# Edits to an antibody Fv against S-adenosylmethionine decarboxylase

The starting design is an antibody Fv that sits across a largely helical, acid-rich face of bacterial S-adenosylmethionine decarboxylase.

Target: MSYGTELIIDLYKCDESKFTRESIKDWLDELCELIDMEQEDLHFWDYEDVPESEIPYDQPHLIGTSAVQFITTSDIVIHTLEILKEAYINIFTCKDLDSIKAVTFTKDWFGAGQYEYQTIFRGRKSKI

Starting design: VH: QVQLQESGPGLVKPSETLSLTCTVSGFSVTSYSNHWVRQAPGKGLEWLGVILRKGTTYYNTPFTSRLTISVDTSKNQFSLKLSSVTAADTAVYYCARTESEALLHWGQGTLVTVSS VL: EIVLTQSPDFQSVTPKEKVTITCRASQSVEKYLHWYQQKPDQSPKLLIKHASQLESGIPSRFSGSGSGTDFTLTINSLEAEDAATYYCQQSYGLLLTFGQGTKLEIK

Backbone model:
Amino acid sequence: MSYGTELIIDLYKCDESKFTRESIKDWLDELCELIDMEQEDLHFWDYEDVPESEIPYDQPHLIGTSAVQFITTSDIVIHTLEILKEAYINIFTCKDLDSIKAVTFTKDWFGAGQYEYQTIFRGRKSKI
Amino acid sequence: QVQLQESGPGLVKPSETLSLTCTVSGFSVTSYSNHWVRQAPGKGLEWLGVILRKGTTYYNTPFTSRLTISVDTSKNQFSLKLSSVTAADTAVYYCARTESEALLHWGQGTLVTVSS
Amino acid sequence: EIVLTQSPDFQSVTPKEKVTITCRASQSVEKYLHWYQQKPDQSPKLLIKHASQLESGIPSRFSGSGSGTDFTLTINSLEAEDAATYYCQQSYGLLLTFGQGTKLEIK
């Protein structure tokens, strides 16, 4: 048996108005209730406090908001890309995970036009 | 104590809109996902839809064009509107709340009859 | 749509006997299956959540098992108060469905 599950969700053609800190926090609050995860600390990174002239708009892969939501049973990470209209999500947990619920809610929240997901089991299988 | 109670008219005419309200107590209506379920006389349970804490809704497929679920936070209530009703919509309507993905808390149900 | 099919539709059973009710899903719901009891003119009552977890306050004669597509509710040593209709319900994903119900009567 493995340590746990990592669900990887890649979103494309998103509604970038949903990439604000407040929207991401609301998404995490709802998601965690839906998949029965207990939230701990939430941390953001973006260019909020960076002078406009120093923001690297010519590098679309750098323009976005990142967040880490610690949960009692590991973490949820998101990186949004405003210019590309993309979002990349990892849900890592040692608890049972309703992956279809998480994927369906997440793609709906961010208004994704296209999406992909996969599940990876983490940790070594039991030895023989 | 968690409680849910359905209210609304018991008789609705065909082609009109069925409108029900669930008043909740012991929790805030915006703190949990809230569901509507119905049961036609002598039949099984049929899930209608859910409103999530932040207002997102999901409806059972046959009802997507007729069903609206909404919340009134000031009254600690959530509501159901089902348009264009027929006799097939005659049922006991329950409101319910999830806990750990299961429907743990239910209202007592209210019978709505669709009849001319 | 995930269809849940219960078996049997109806069962008449002698008190103190063991009762088994099955629920089959049209596709895997993993462990996200729940069982409810409904007595006449009453709201459904949660018995078992996540296939096998007994809800607080439910007698230990009730148990659940299964995962994926095949699930069983067992009542060990049936009592007269267990006469009711029993439903399975899945919560795999956001669109919930119920089984058609199994009516249990006591001889």
């Amino acid at each position: 048996m493995s340590y746990g599950t990592e669900l990887i969700i890649d979103l494309y053609k998103c509604d970038e108005s949903k990439f604000t800190r407040e929207s991401i926090k609301d998404w995490l609050d709802e998601l965690c209730e839906l998949i029965d995860m207990e939230q701990e600390d939430l941390h953001f990174w973006d260019y909020e406090d960076v002078p406009e002239s120093e923001i690297p708009y010519d590098q679309p892969h750098l323009i976005g908001t990142s967040a880490v939501q610690f949960i009692t049973t590991s973490d949820i990470v998101i990186h949004t890309l405003e210019i590309l209209k993309e979002a990349y999500i990892n849900i890592f947990t040692c608890k049972d995970l309703d992956s279809i619920k998480a994927v369906t809610f997440t793609k709906d929240w961010f208004g994704a036009g296209q999406y992909e997901y996969q599940t990876i089991f983490r940790g070594r299988k039991s030895k023989i | 104590q968690v409680q849910l109670q359905e209210s609304g008219p018991g008789l609705v005419k065909p082609s009109e809109t069925l409108s029900l309200t669930c008043t909740v107590s012991g929790f805030s209506v915006t703190s949990y996902s809230n569901h509507w379920v119905r049961q036609a006389p002598g039949k099984g349970l049929e899930w209608l839809g859910v409103i999530l804490r932040k207002g997102t809704t999901y409806y059972n497929t046959p009802f997507t064009s007729r069903l609206t679920i909404s919340v009134d936070t000031s009254k600690n209530q959530f509501s159901l509107k089902l348009s264009s009703v027929t006799a097939a919509d005659t049922a006991v309507y329950y409101c319910a709340r999830t806990e750990s993905e299961a429907l743990l808390h239910w209202g007592q149900g209210t019978l709505v009859t669709v009849s001319s | 749509e995930i269809v849940l099919t219960q078996s049997p539709d109806f069962q008449s059973v002698t008190p103190k006997e063991k009762v088994t009710i099955t629920c089959r899903a049209s596709q895997s719901v993993e462990k996200y299956l729940h069982w409810y009891q409904q007595k006449p003119d009453q709201s459904p009552k949660l018995l078992i959540k996540h296939a096998s977890q007994l809800e607080s306050g439910i007698p230990s004669r009730f148990s659940g098992s299964g995962s994926g597509t095949d699930f069983t509710l067992t009542i060990n040593s049936l009592e007269a108060e267990d006469a009711a209709t029993y439903y399975c319900q899945q919560s795999y994903g956001l669109l919930l469905t119920f089984g058609q119900g199994t009516k249990l009567e006591i001889k």

Every structure and binding effect here is computed, not measured. Binder residues carry H: (heavy chain) or L: (light chain), and unprefixed residues belong to the target. Numbering runs sequentially along each chain, without an antibody scheme.

In CDR-H2, H:Leu52, H:Arg53 and H:Lys54 gather around target Glu30, while H:Tyr58 reaches Asp108. H:Glu101 of CDR-H3 pairs with Lys101. The light chain meets the loop around Asp98 and lays L:Leu94 against Leu34 and Phe105. Each mutant is built on the best design so far and compared with it.

## H:Y58F and L:E30M

H:Tyr58 rests against Asp108 and hydrogen-bonds to it, while L:Glu30 only grazes Leu97. With H:Y58F and L:E30M, the modelled complex seems more loosely bound. Neither new residue can be placed reliably. Phenylalanine lacks tyrosine's hydroxyl, so a lost hydrogen bond is a plausible cause, though the methionine may contribute. Both edits are dropped.

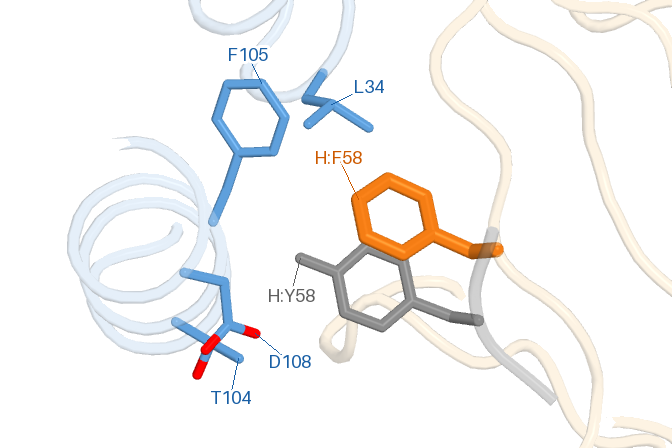
H:Y58F near Phe105 and Asp108, with the old side chain gray, the new one orange and target residues blue. Each close-up shows one of several predicted models, with close polar atoms joined by dashes; the description keeps to bonds found in a majority of the models.

## H:E101L

H:Glu101 forms a salt bridge with Lys101 but also lies near the like-charged Asp98. For this binder, H:E101L is predicted to hinder binding. The leucine's position is uncertain, but losing the bridge probably costs more than easing the repulsion gains. Glutamate stays.

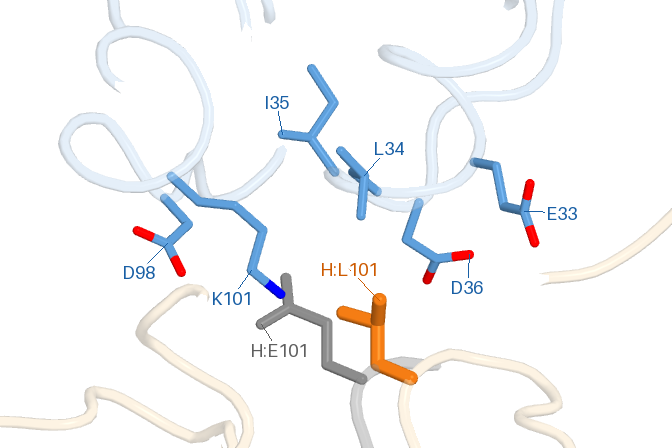
H:E101L with Asp36, Asp98 and Lys101.

## L:G93A and L:L94I

The backbone of L:Gly93 hydrogen-bonds to Asp98, and L:Leu94 nestles among Leu34, Lys101, Thr104 and Phe105. The prediction marks L:G93A with L:L94I as affinity-reducing. No dependable pose emerges. An added methyl group or an earlier side-chain branch could each disturb a close fit, and this mutant cannot separate them. Neither is kept.

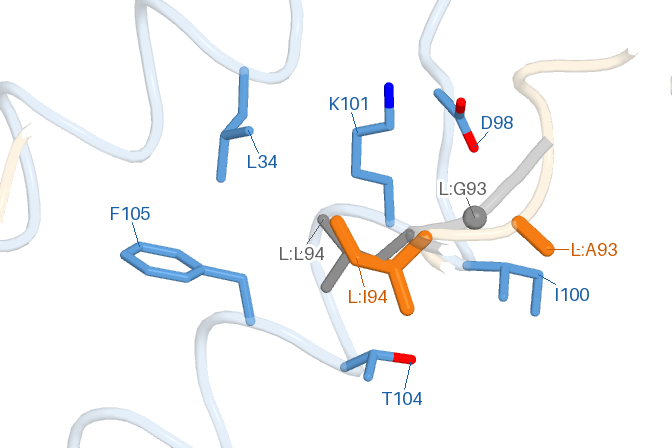
L:G93A and L:L94I laid onto the earlier pose, near Leu34, Asp98 and Phe105.

## H:Y32H

H:Tyr32, in CDR-H1, just brushes Glu33. Once H:Y32H is in the sequence, affinity is expected to be higher. Histidine touches Glu33 just as lightly, and H:Arg53 loses its salt bridge to Glu30, so the contacts do not explain the gain. The edit is carried forward.

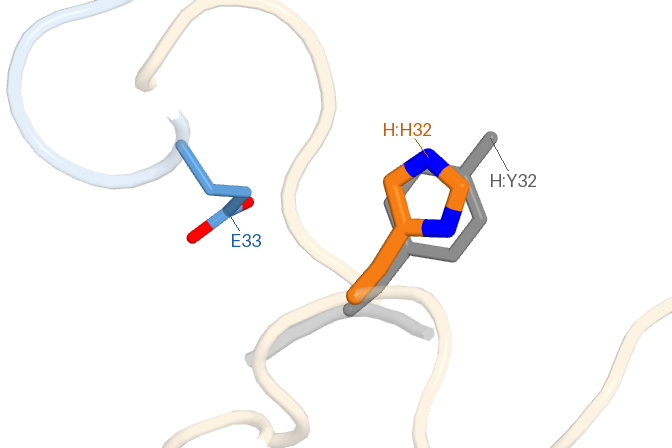
H:Y32H beside Glu33.

## H:S100K and L:S91Q

H:Ser100 in CDR-H3 makes marginal contact with Asp36, as L:Ser91 in CDR-L3 does with Asp98 and Lys101. With H:S100K and L:S91Q, the modelled complex seems more tightly bound.

The lysine now lies against Asp36, while the glutamine remains marginal. Elsewhere, H:Arg53 regains its bridge to Glu30, and H:Ser33 loses a hydrogen bond to Glu33. A long, positive side chain plausibly suits this acidic spot, but neither edit can take sole credit. Both join the best design so far.

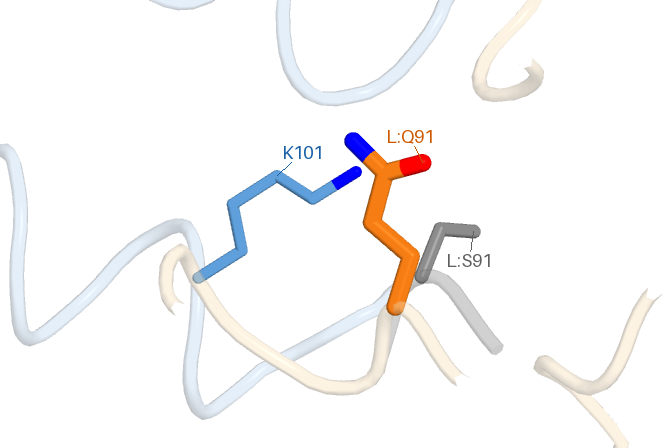
L:S91Q beside Lys101.

## H:L52V and H:R53W

H:Leu52 contacts Glu30, Leu34 and Phe105. H:Arg53 lies along Glu30 and Glu33, hydrogen-bonds to the Asp29 backbone, and holds Glu30 through both a salt bridge and its own backbone. For this binder, H:L52V with H:R53W is predicted to hinder binding severely.

The new contacts are unresolved. Valine may be too short to reach the hydrophobic patch, or tryptophan too bulky beside the helix. Both are discarded.

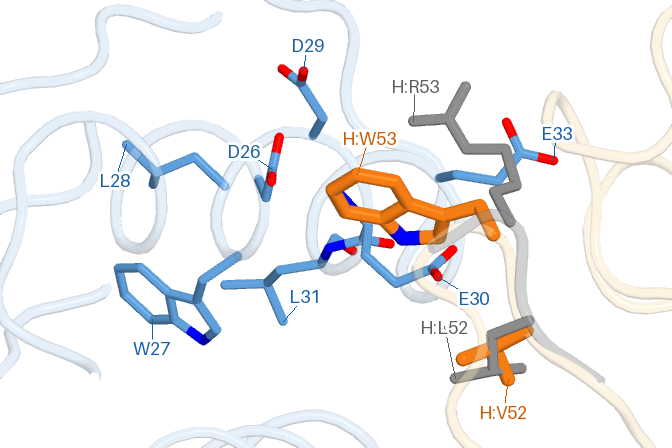
H:L52V and H:R53W laid onto the earlier pose, near Asp29, Glu30 and Glu33.

## L:Y32R and L:L94F

L:Tyr32, in CDR-L1, leans on Asp98 and hydrogen-bonds to the backbone of Leu97 and Asp98. L:Leu94 covers Leu34 and Phe105. The prediction marks L:Y32R with L:L94F as strongly affinity-reducing. No trustworthy pose results. Arginine gives up a ring against the loop, and phenylalanine may crowd the leucine's site, so either could be responsible. Neither is retained.

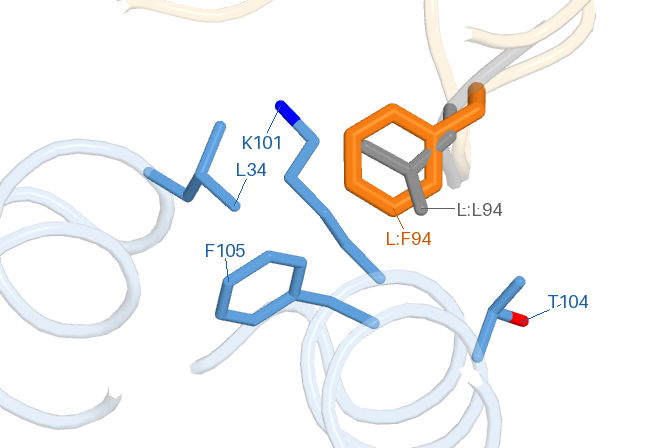
L:L94F among Leu34, Lys101, Thor104 and Phe105.

## H:L52N and L:Y32N

H:Leu52 meets Leu34 and Phe105, while L:Tyr32 lies against the Asp98 loop. Once H:L52N and L:Y32N are in the sequence, affinity is expected to be much lower. Neither asparagine has a clear placement. Small polar side chains probably sacrifice packing at one or both sites, and the edits are set aside.

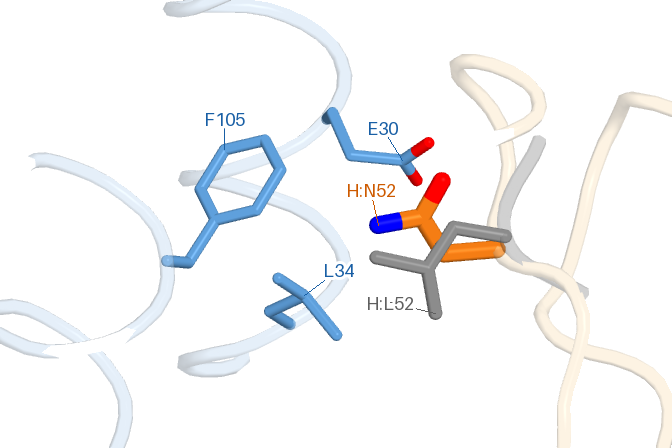
H:L52N laid onto the earlier pose, with Glu30, Leu34 and Phe105.

## L:L94T

L:Leu94 sits between Leu34, Lys101, Thor104 and Phe105. With L:L94T alone, the modelled complex seems far more loosely bound. Its geometry is uncertain, but the shorter, more polar threonine likely fills the site poorly. The losses in mutants containing isoleucine or phenylalanine would fit a need for leucine's particular shape. Leucine stays.

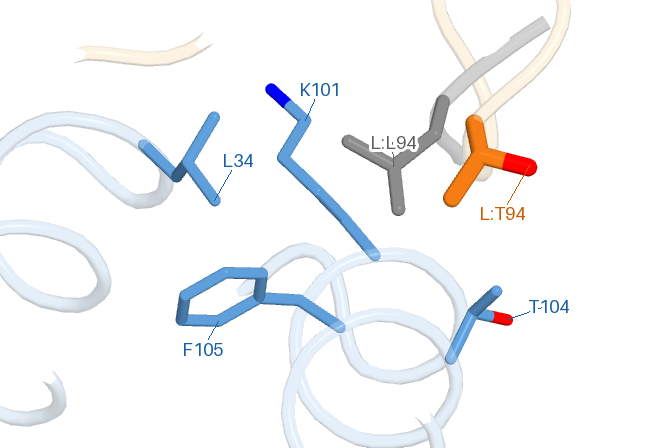
L:L94T laid onto the earlier pose, among Leu34, Lys101, Thor104 and Phe105.

## L:G93D

L:Gly93 approaches Asp98 closely enough for a backbone hydrogen bond. For this binder, L:G93D is predicted to hinder binding greatly. No reliable contacts can be read, but aspartate would bring both bulk and negative charge next to Asp98. The edit is dropped.

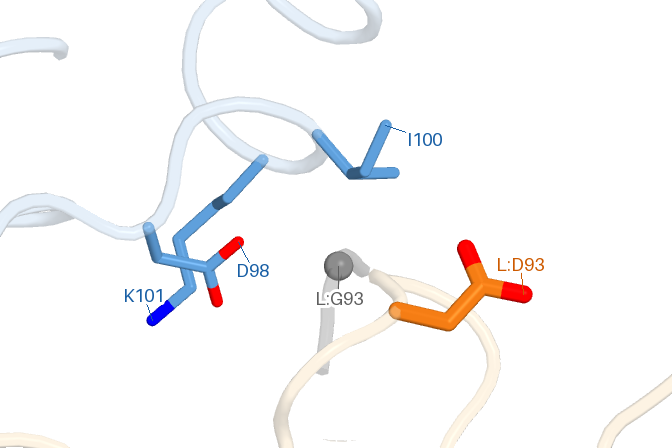
L:G93D laid onto the earlier pose, near Asp98, Ile100 and Lys101.

## L:Q91N

L:Gln91 only skims Asp98 and Lys101. The prediction marks L:Q91N as roughly affinity-neutral. The shorter amide makes the same faint contacts, suggesting that exact length matters little here. The best design so far keeps glutamine.

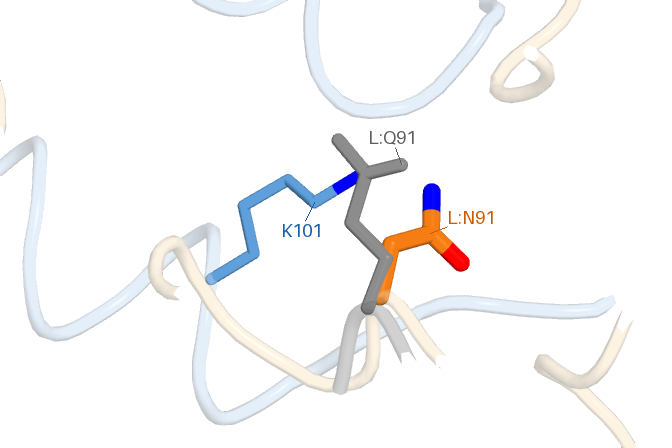
L:Q91N beside Lys101.

## L:G93S

L:Gly93 holds Asp98 through its backbone alone. Once L:G93S is in the sequence, affinity is expected to be far lower. The serine cannot be confidently located. Because it is uncharged, repulsion cannot explain every loss here. More likely, the site lacks room for a side chain or needs a backbone shape that glycine adopts easily. Glycine stays.

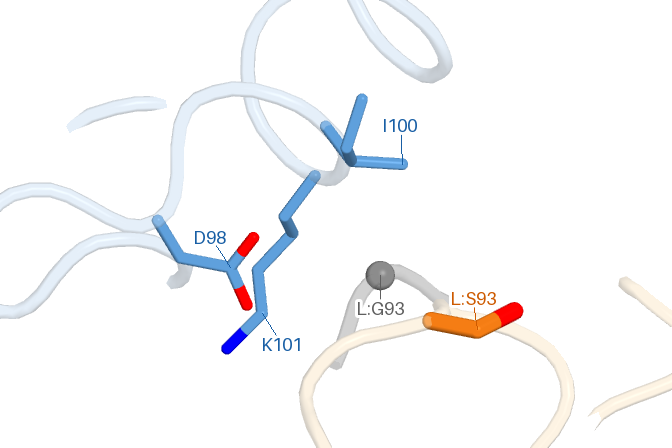
L:G93S laid onto the earlier pose, near Asp98, Ile100 and Lys101.

## L:Y32F

L:Tyr32 touches Asp98 and hydrogen-bonds to the backbone there and at Leu97. With L:Y32F, the modelled complex seems about as tightly bound. The hydrogen bonds disappear, but the ring now rests against Asp96, Leu97 and Asp98. Elsewhere, H:Lys54 loses contact with Asp29. Broader ring packing may offset the missing hydroxyl. Tyrosine is retained.

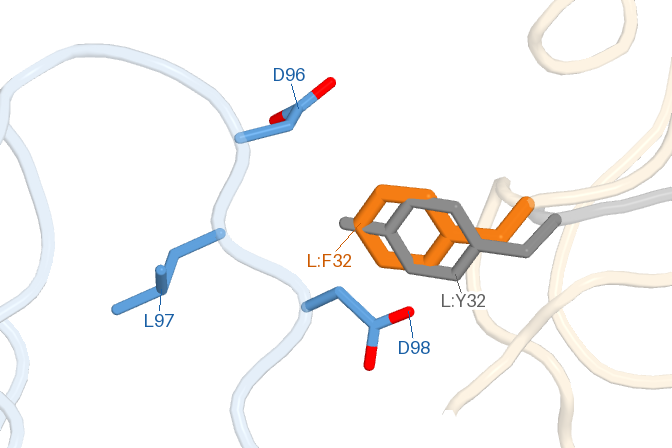
L:Y32F with Asp96, Leu97 and Asp98.

## H:L52K

H:Leu52 touches acidic Glu30 as well as hydrophobic Leu34 and Phe105. For this binder, H:L52K is predicted to hinder binding sharply. The pose is unresolved, but burying a charge against the hydrophobic pair probably outweighs any attraction to Glu30. Leucine remains.

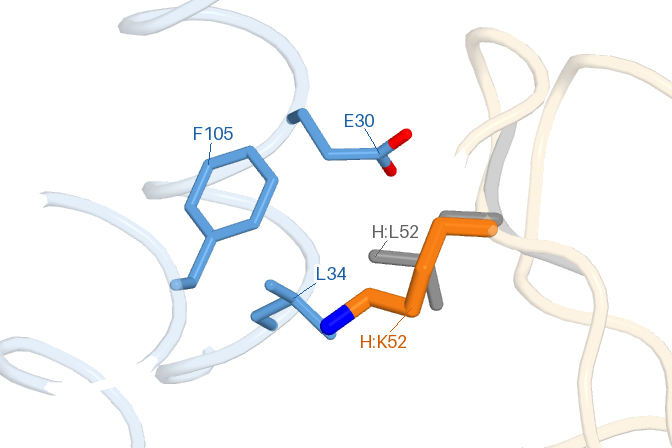
H:L52K laid onto the earlier pose, with Glu30, Leu34 and Phe105.

## H:R53T

H:Arg53 engages Asp29, Glu30 and Glu33, including its salt bridge to Glu30. The prediction marks H:R53T as affinity-enhancing.

Threonine gives up the bridge and the bond to Asp29, but keeps the backbone hydrogen bond to Glu30 and the contact with Glu33. H:Ser33 gains backbone and side-chain hydrogen bonds to Glu33. Meanwhile, H:Lys54 leaves Trp109 and comes near the like-charged Lys25, and H:Tyr58 loses its packing against Asp108. The smaller residue may let the heavy chain settle better around Glu33. The edit is kept.

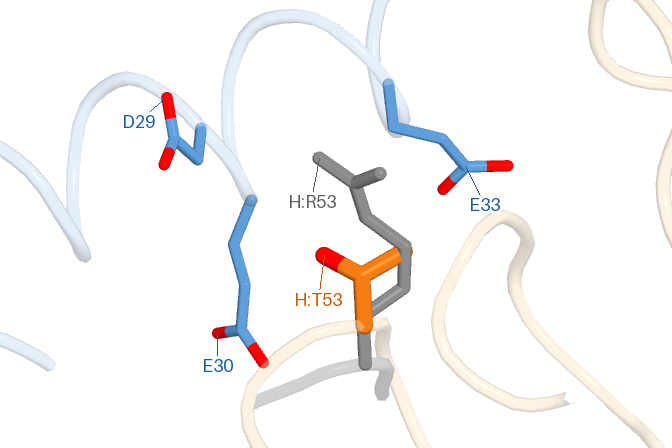
H:R53T with Asp29, Glu30 and Glu33.

## The final design and what the target wants

The best design overall carries H:Y32H, H:R53T, H:S100K and L:S91Q. It is predicted to bind far better than the start, with moderate confidence in the modelled interface.

Final design: VH: QVQLQESGPGLVKPSETLSLTCTVSGFSVTSHSNHWVRQAPGKGLEWLGVILTKGTTYYNTPFTSRLTISVDTSKNQFSLKLSSVTAADTAVYYCARTEKEALLHWGQGTLVTVSS VL: EIVLTQSPDFQSVTPKEKVTITCRASQSVEKYLHWYQQKPDQSPKLLIKHASQLESGIPSRFSGSGSGTDFTLTINSLEAEDAATYYCQQQYGLLLTFGQGTKLEIK

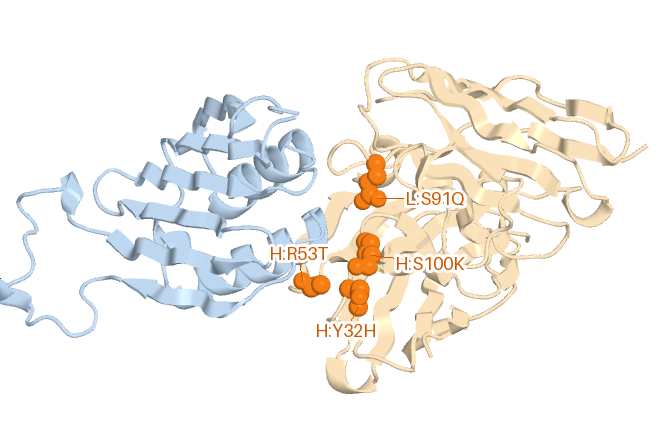
The whole final complex, with the target pale blue, the binder pale orange and side chains that differ from the start as orange spheres.

The predictions favor a hydrophobic centre, with H:Leu52 and L:Leu94 covering Leu34 and Phe105. At the Asp98 loop, they favor L:Gly93 and an aromatic ring at L:32, whose hydroxyl appears optional.

Around this centre, they favor polar contacts: hydrogen bonds to Glu30 from H:Thr53 through H:Thr56, H:Ser33 bonded to Glu33, H:Glu101 paired with Lys101, and probably H:Tyr58 bonded to Asp108. Threonine is preferred to arginine at H:53, and histidine to tyrosine at H:32. Lysine at H:100 is supported only alongside an amide at L:91, where glutamine and asparagine serve about equally.

The predictions argue against charged or small polar replacements for the central leucines, a side chain at L:93, and trading H:Glu101 for a hydrophobic residue. Although this face is acidic, they do not reward positive charge everywhere, and local fit appears to decide where it belongs.